# A helical minibinder against a Clostridiaceae PRC-barrel protein

The binder covers a surface where hydrophobic side chains from strands and helices lie among charged and polar residues, many of them lysines and arginines. This surface belongs to a PRC-barrel domain-containing protein from Clostridiaceae, and the 83-residue minibinder meets it with helices 1 and 3.

Target sequence: MIKLTDVLNKKVVGYSGDDYGKIIDVLFDNRRIKIIGYILSKRKGLFNCFYIITPKQINIVSDVIIISNLDKDYNKIKYRFLKKLSLSDRLGNNVFSKDAKFMGILKDVIFDEYSGEIKALCISNGMLNDLITGRNIILVDKETRFKSKFIVVNDDVKILNKASLKKLLR

Starting binder: GRRSLRRYMESLISSLEKLLENATSNPETKRKAEKSFVSASNSFARFAASSDDDDDDDDDDDDELVNDFLVAVFDFLDVAAAA

Here is the predicted structure of the unmutated complex.
Amino acid sequence: MIKLTDVLNKKVVGYSGDDYGKIIDVLFDNRRIKIIGYILSKRKGLFNCFYIITPKQINIVSDVIIISNLDKDYNKIKYRFLKKLSLSDRLGNNVFSKDAKFMGILKDVIFDEYSGEIKALCISNGMLNDLITGRNIILVDKETRFKSKFIVVNDDVKILNKASLKKLLR
Amino acid sequence: GRRSLRRYMESLISSLEKLLENATSNPETKRKAEKSFVSASNSFARFAASSDDDDDDDDDDDDELVNDFLVAVFDFLDVAAAA
């Protein structure tokens, strides 16, 4: 289990140590609620080039990401056409229950790097509430909906404490 | 615009066709890649058909087709990368 915010801006290298740039986004399928790829930005002269790295090409090791089988021609993408699939663009979105109860602001997403399944949402209810009670961790289920501007969760969603979160992140 | 998006989607299909033709992977991997390719092609065909009438701003329907197309393309690449 890893946090989206821990993957963003992480340096990417090949197995020979070549610098491939950094992760700037993660794309997901909102129907399956699964990661489908990682957006790599690599500087080339005065411009940035963008590549998609699939879950089977990536190996996340501590402070760096190691990739294999990158084909510069077939993995190259036009990121501007992919923004509707952006998981990082959902950060800061309002989260509501089906009863229209405001649950908080999305601050992070927890996903399984092996299966690609999005497992949990890290929610903030304001700085004061975060200091007093901590941030809420809401488990994702099949009823969770990722809209373009907001997220809808079930009325009876399970909320995890800090101890359960540490077990989830192992 | 919509015309540049259509051209990009066409370029992705062409790239997948080349990958599929050049694949030396086992039959199971090739079958999975072909399934993803057919899914992408179907989503594109529906996208292209919906746009032949005019340049209306019906973004929600087009967004879903484009998203389905892109998901299928990336599923294909994930299968091909495992080979």

The structures and changes in binding described here are computed predictions, not measurements. Each trial mutates the parent, meaning the best design so far, and is compared with it.

## Nonpolar and aromatic contacts of helices 1 and 3

Trial 1 is L5I+L70I, and modeling suggests that the binder retains its affinity. Binder residue 5, in helix 1, still rests against the target's Phe81, and residue 70, in helix 3, against the target's Leu82 and Leu85. Isoleucine matches leucine in size and hydrophobicity, and the shifted branch seems to matter little here. The parent is unchanged.

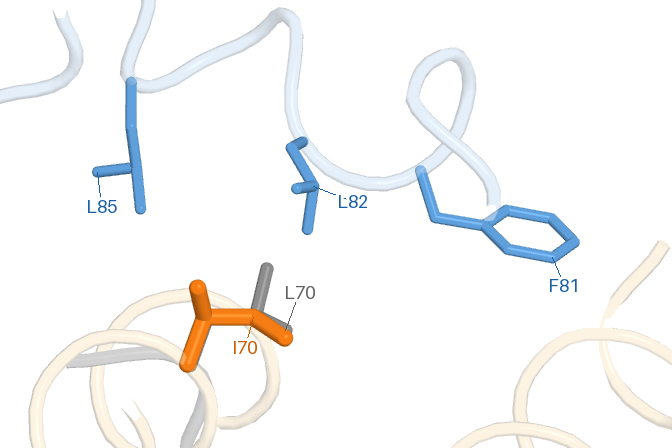
L70I beside the target's Phe81, Leu82 and Leu85, with the old side chain gray, the new one orange and target residues blue. These views use one predicted model apiece and draw its polar contacts as dashes; some don't hold up in repeat predictions, and the text doesn't count them.

With F74A+L77A in trial 2, predicted affinity falls sharply. In the parent's helix 3, Phe74 lies against the target's Leu27, Ile36, Ile52 and Leu82, while Leu77 grazes the target's Ile52, Thr54 and Tyr74. The mutant cannot be placed reliably and is dropped. Two alanines probably leave this hydrophobic patch poorly covered, though their effects cannot be separated.

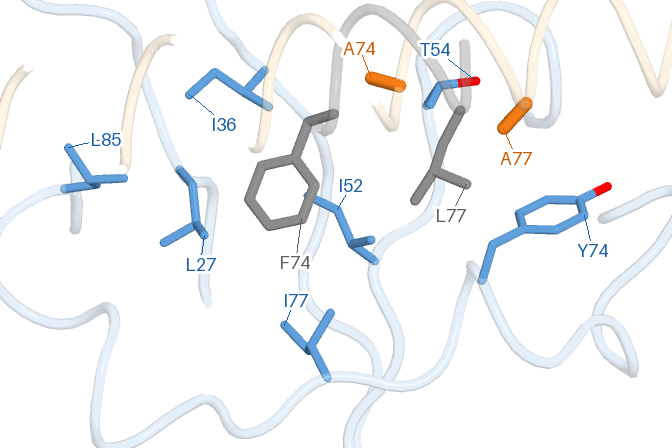
F74A+L77A with the target's Leu27, Ile36, Ile52, Thr54 and Tyr74.

In trial 3, the Y8A+L77S form is predicted to perform far worse than the parent. The binder's Tyr8, in helix 1, leans on the target's Lys78 and Phe81 and hydrogen-bonds to the Lys78 backbone. Alanine can neither span that space nor make the bond, while serine makes binder position 77 small and polar. Either could contribute, and no dependable binding arrangement emerges. The parent stays.

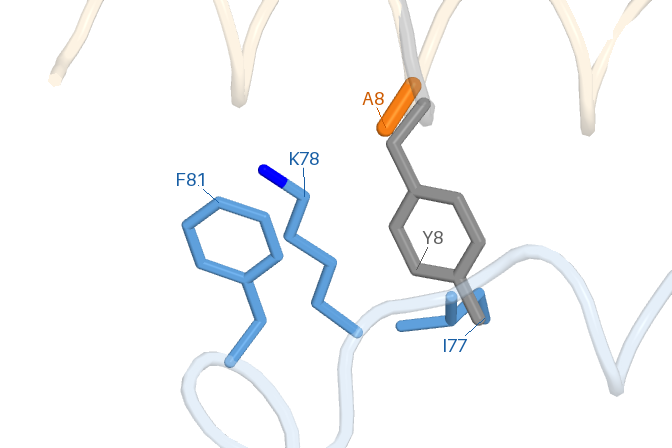
Y8A next to the target's Ile77, Lys78 and Phe81.

Given F74I in trial 4, predicted binding rises. The binder's Ile74 keeps the target's Ile36 and Ile52 as partners but gives up Leu27 and Leu82. Meanwhile the binder's Val71 gains contact with the target's Ile36 and Leu85. A plausible reading is that a compact hydrophobic side chain lets this turn of helix 3 seat better than a ring does. F74I is carried forward.

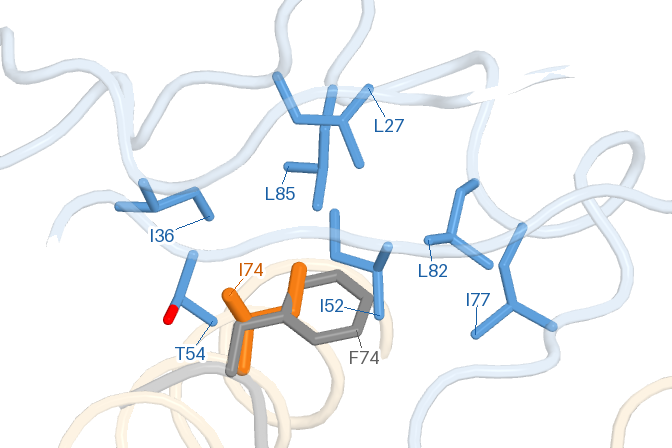
F74I among the target's Leu27, Ile36, Ile52, Leu82 and Leu85.

Upon K18R+L70F in trial 5, modeling suggests that the binder gains affinity. Binder position 18, in helix 1, has no lasting target contact as lysine or arginine. At binder position 70, leucine touches the target's Leu82 and Leu85, whereas phenylalanine touches Phe81 and Leu82. Bringing two aromatic rings together is an attractive explanation, but neither mutation is tested alone. Both enter the parent.

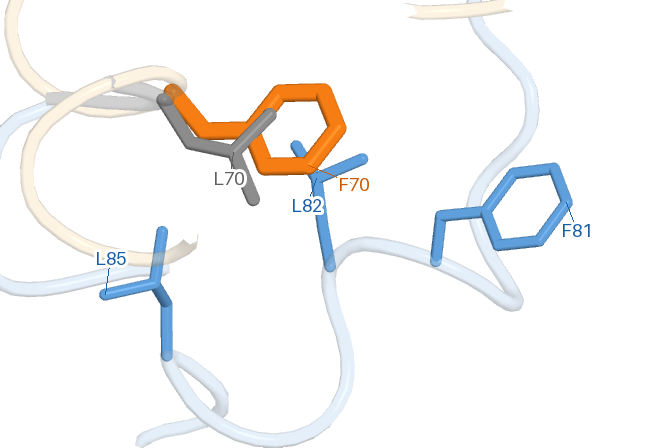
L70F beside the target's Phe81, Leu82 and Leu85.

## Around the target's Tyr74

With S15I in trial 6, predicted affinity stays about where it is. The binder's Ser15, in helix 1, touches the target's Tyr74 in the starting design but has no steady partner in the current parent. Isoleucine only brushes that ring, apparently burying too little surface to matter. Serine is kept.

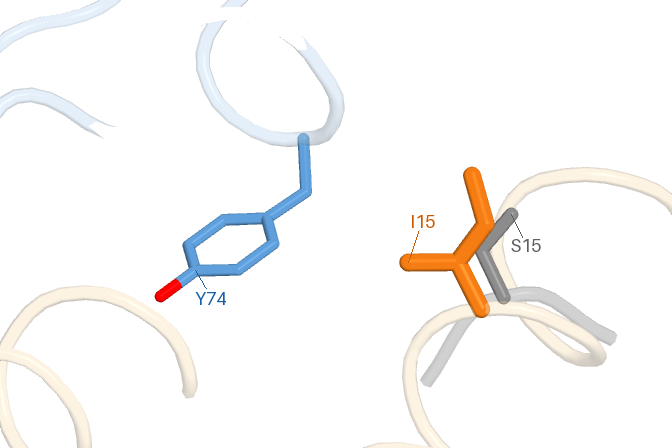
S15I near the target's Tyr74.

In trial 7, the L19F+L77P form is expected to perform far worse than the parent. The binder's Leu19, in helix 1, rests on the target's Tyr74, a contact that phenylalanine fails to hold. Of the light contacts at binder position 77, proline keeps only the one with that tyrosine.

The whole binder also shifts. Its Asn67 and Val71 leave the target's Leu85, and its Asp78 no longer presses against the target's Thr54. Instead, the binder's Asn67 hydrogen-bonds to the target's Asp29 and the backbone of Asn30, and its Asp68 settles against the target's Arg31. Proline lacks the amide hydrogen a helix needs, so it may distort helix 3, though L19F could share the blame. Neither is kept.

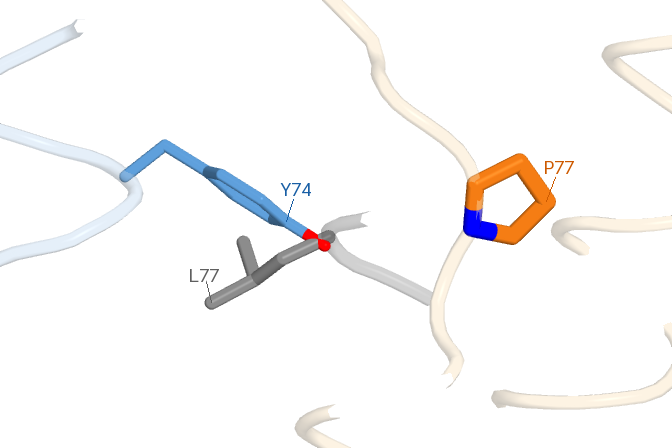
L19F+L77P, showing position 77 near the target's Tyr74, with the parent laid onto the new pose.

## Beside the target's Lys78 and Phe81

Given Y8F in trial 8, predicted binding drops steeply, and the mutant has no trustworthy placement on the target. Phenylalanine retains the ring that the binder's Tyr8 lays against the target's Lys78 and Phe81, and lacks only the hydroxyl. This points to the hydrogen bond with the Lys78 backbone as an anchor. Loop backbones often have polar groups free for such bonds. Tyrosine stays.

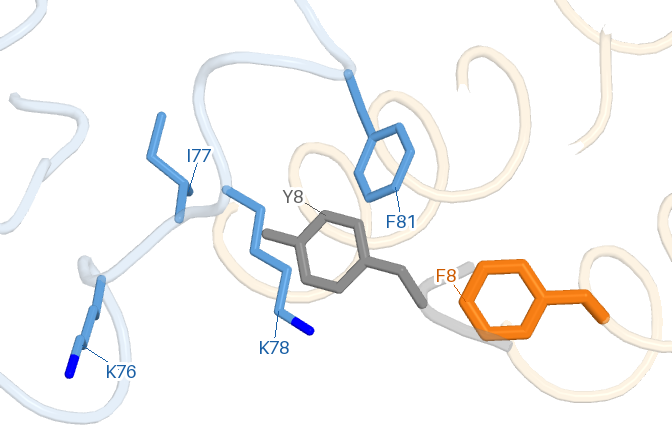
Y8F laid onto the parent's pose, beside the target's Lys76, Ile77, Lys78 and Phe81.

Upon S4G in trial 9, modeling suggests that affinity is essentially retained. Serine and glycine both merely skim the target's Phe81, so this side chain near the start of helix 1 seems to add little. The parent keeps serine.

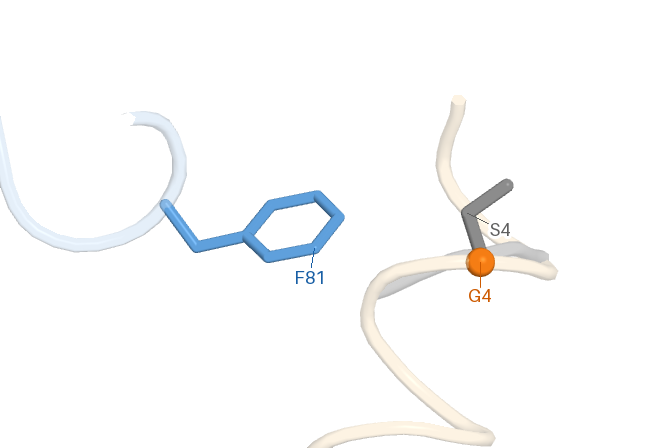
S4G near the target's Phe81.

## Helix 3 across the target's strands and Leu85

With F70N+I74V in trial 10, predicted affinity falls a long way. The binder's Asn70 still touches the target's Leu82, but trades ring contact with the target's Phe81 for a hydrogen bond to its backbone. The binder's Val74 reaches the target's Ile36 and Ile52 as isoleucine does, with one carbon fewer. Elsewhere, the binder's Leu77 moves against the target's Tyr74, and its Tyr8 loses the bond to the target's Lys78.

Reduced hydrophobic burial and the loss of that bond could both explain the result, and neither mutation can be singled out. The pair is discarded.

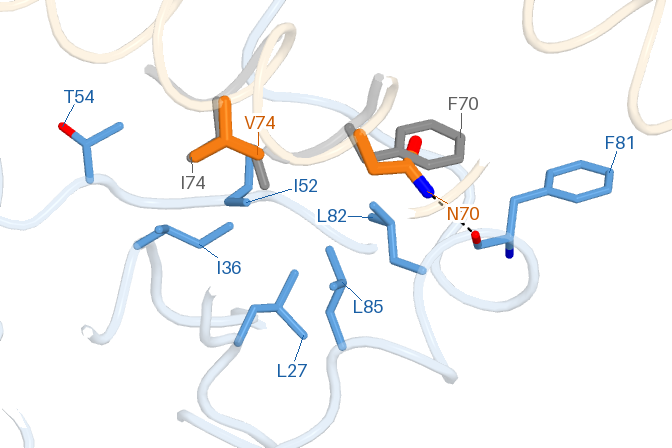
F70N+I74V among the target's Ile36, Ile52, Phe81 and Leu82.

In trial 11, the N67L form is predicted to perform worse than the parent. Asparagine and leucine at binder position 67 both touch the target's Leu85, but in the mutant the binder's Val71 no longer does. Leucine looks like the natural partner for another leucine, yet here it may disturb its neighbor's fit. Asparagine remains.

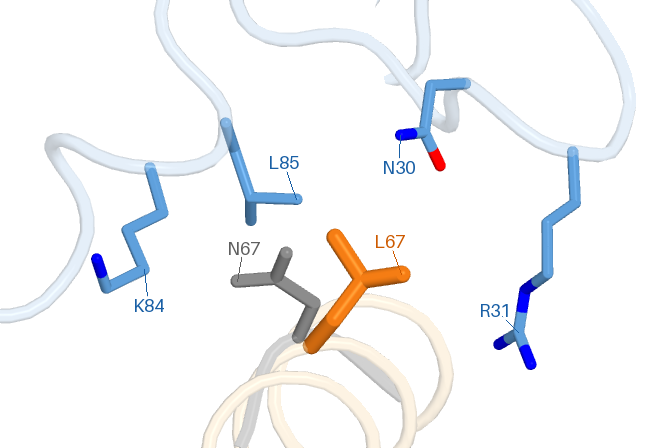
N67L with the target's Asn30, Arg31, Lys84 and Leu85.

Given V71I in trial 12, predicted binding stays level. Both binder side chains meet the target's Asp29, Ile36 and Leu85. There appears to be room for the extra carbon, but it finds no new partner, and valine is kept.

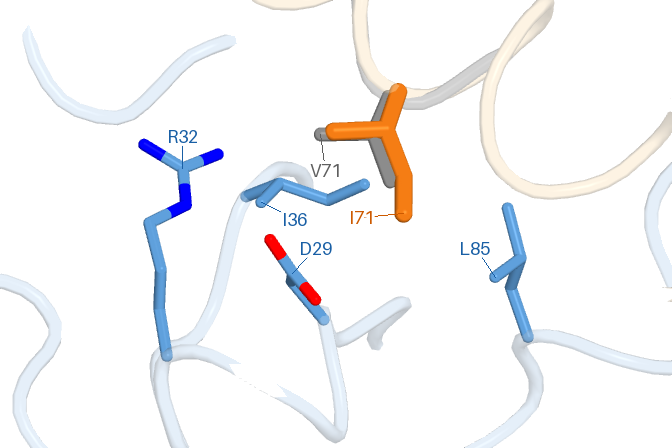
V71I among the target's Asp29, Arg32, Ile36 and Leu85.

## The target's Lys78 loop and the polar rim

Upon Y8F+L77M in trial 13, modeling suggests that the binder loses affinity. Its Phe8 lies against the target's Ile77, Lys78 and Phe81 without the backbone hydrogen bond. Its Met77 makes firmer contact with the target's Ile52 and Tyr74 than leucine does. The loss is milder than with Y8F alone, so the long, flexible methionine may partly compensate, although it is untested alongside Tyr8. The parent stands.

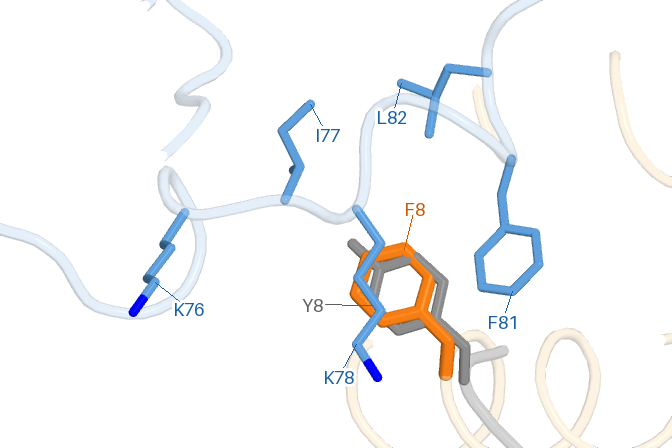
Y8F+L77M, showing position 8 beside the target's Ile77, Lys78 and Phe81.

With A48Y+A82S in trial 14, predicted affinity hardly moves. Binder position 48, in helix 2, has no persistent target contact as either residue. At the end of helix 3, serine touches the target's Lys56 just as alanine does, and its hydroxyl finds no hydrogen bond to the target. Neither mutation is adopted.

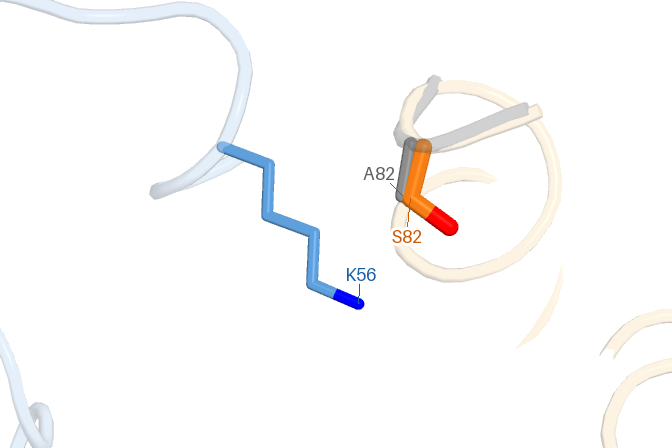
A48Y+A82S, showing position 82 beside the target's Lys56.

In trial 15, the E64D form is predicted to perform on a par with the parent. The binder's Glu64, in helix 3, forms a salt bridge with the target's Arg31, which the shorter aspartate scarcely reaches. The bridge may be dispensable because the charge is preserved and the binder's Asp68 also pairs with that arginine. Glutamate stays.

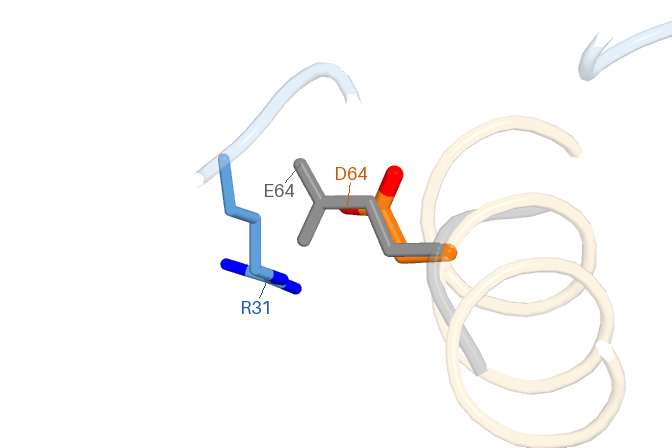
E64D near the target's Arg31.

## Helix 1 along the target's aromatic residues

Given L19V in trial 16, predicted binding holds roughly steady. The binder's Val19 maintains contact with the target's Tyr74, and the binder's Leu77 now rests against that ring too. A smaller aliphatic residue seems sufficient here, but brings no clear advantage, so leucine remains.

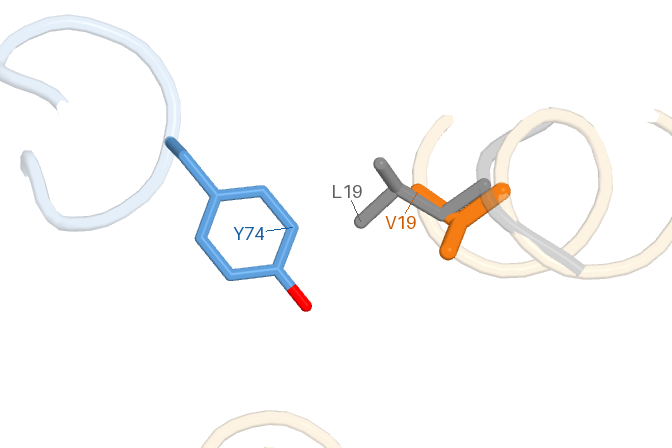
L19V beside the target's Tyr74.

Upon S4G+Y8F in trial 17, modeling suggests that the binder loses much of its affinity. Its Gly4 gives up serine's faint contact with the target's Phe81. Its Phe8 touches the target's Ile77 and Phe81, but loses both the hydrogen bond and the ring contact with Lys78. In helix 3, the binder's Ile74 also parts from the target's Ile52. Since S4G alone is neutral and Y8F alone is very costly, the missing hydroxyl is the likely cause. The parent is retained.

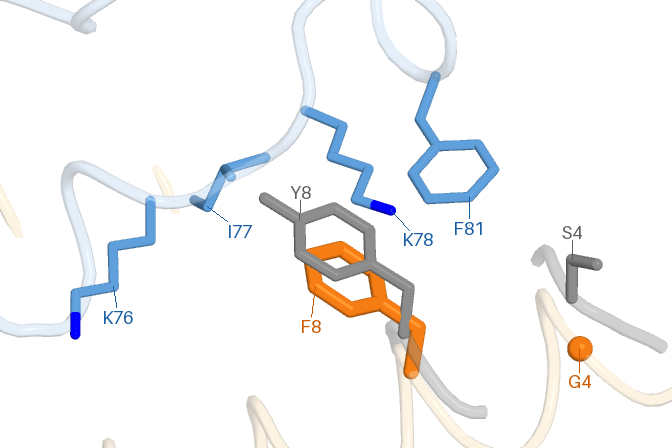
S4G+Y8F with the target's Lys76, Ile77, Lys78 and Phe81.

## The interface as a whole

The best design is the parent established in trial 5, carrying K18R+L70F+F74I. It is predicted to bind far better than the starting binder, and its interface is modeled with confidence.

Final binder: GRRSLRRYMESLISSLERLLENATSNPETKRKAEKSFVSASNSFARFAASSDDDDDDDDDDDDELVNDFFVAVIDFLDVAAAA

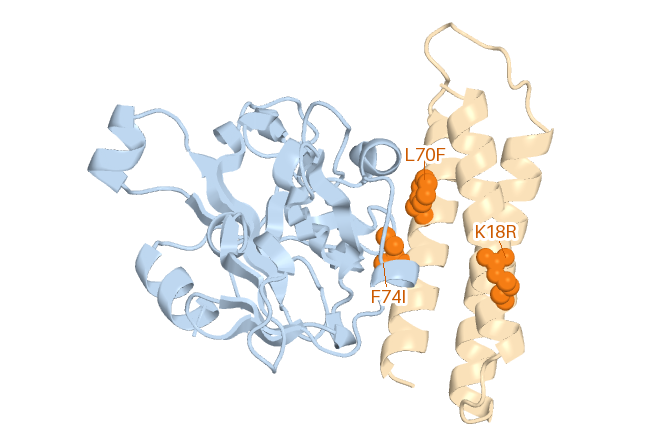
The whole final complex, with the target pale blue, the binder pale orange and the side chains that differ from the start as orange spheres.

On helix 1, the predictions favor tyrosine at binder position 8, with its ring against the target's Lys78 and Phe81 and a hydrogen bond to the Lys78 backbone. Aliphatic residues suit binder positions 5 and 19, which meet the target's Phe81 and Tyr74 respectively.

On helix 3, they favor hydrophobic side chains of the right shape. That means isoleucine at binder position 74 against the target's Ile36 and Ile52, valine or isoleucine at 71, and probably phenylalanine at 70 against the target's Phe81 and Leu82, a change tested only together with K18R.

Acidic binder residues complement the basic rim. Asp63 pairs with the target's Lys84, Glu64 and Asp68 with its Arg31, and Asp75 with its Arg32, while the binder's Asp78 engages the target's Thr54 and Lys56. Of these, only Glu64 is varied, so the importance of the others is inferred from the structure.

The predictions argue against removing the hydroxyl of the binder's Tyr8 or replacing its Asn67 with leucine. On the weaker evidence of paired mutations, they also disfavor a polar residue at binder position 70, anything smaller than isoleucine at 74, and alanine, serine or proline at 77.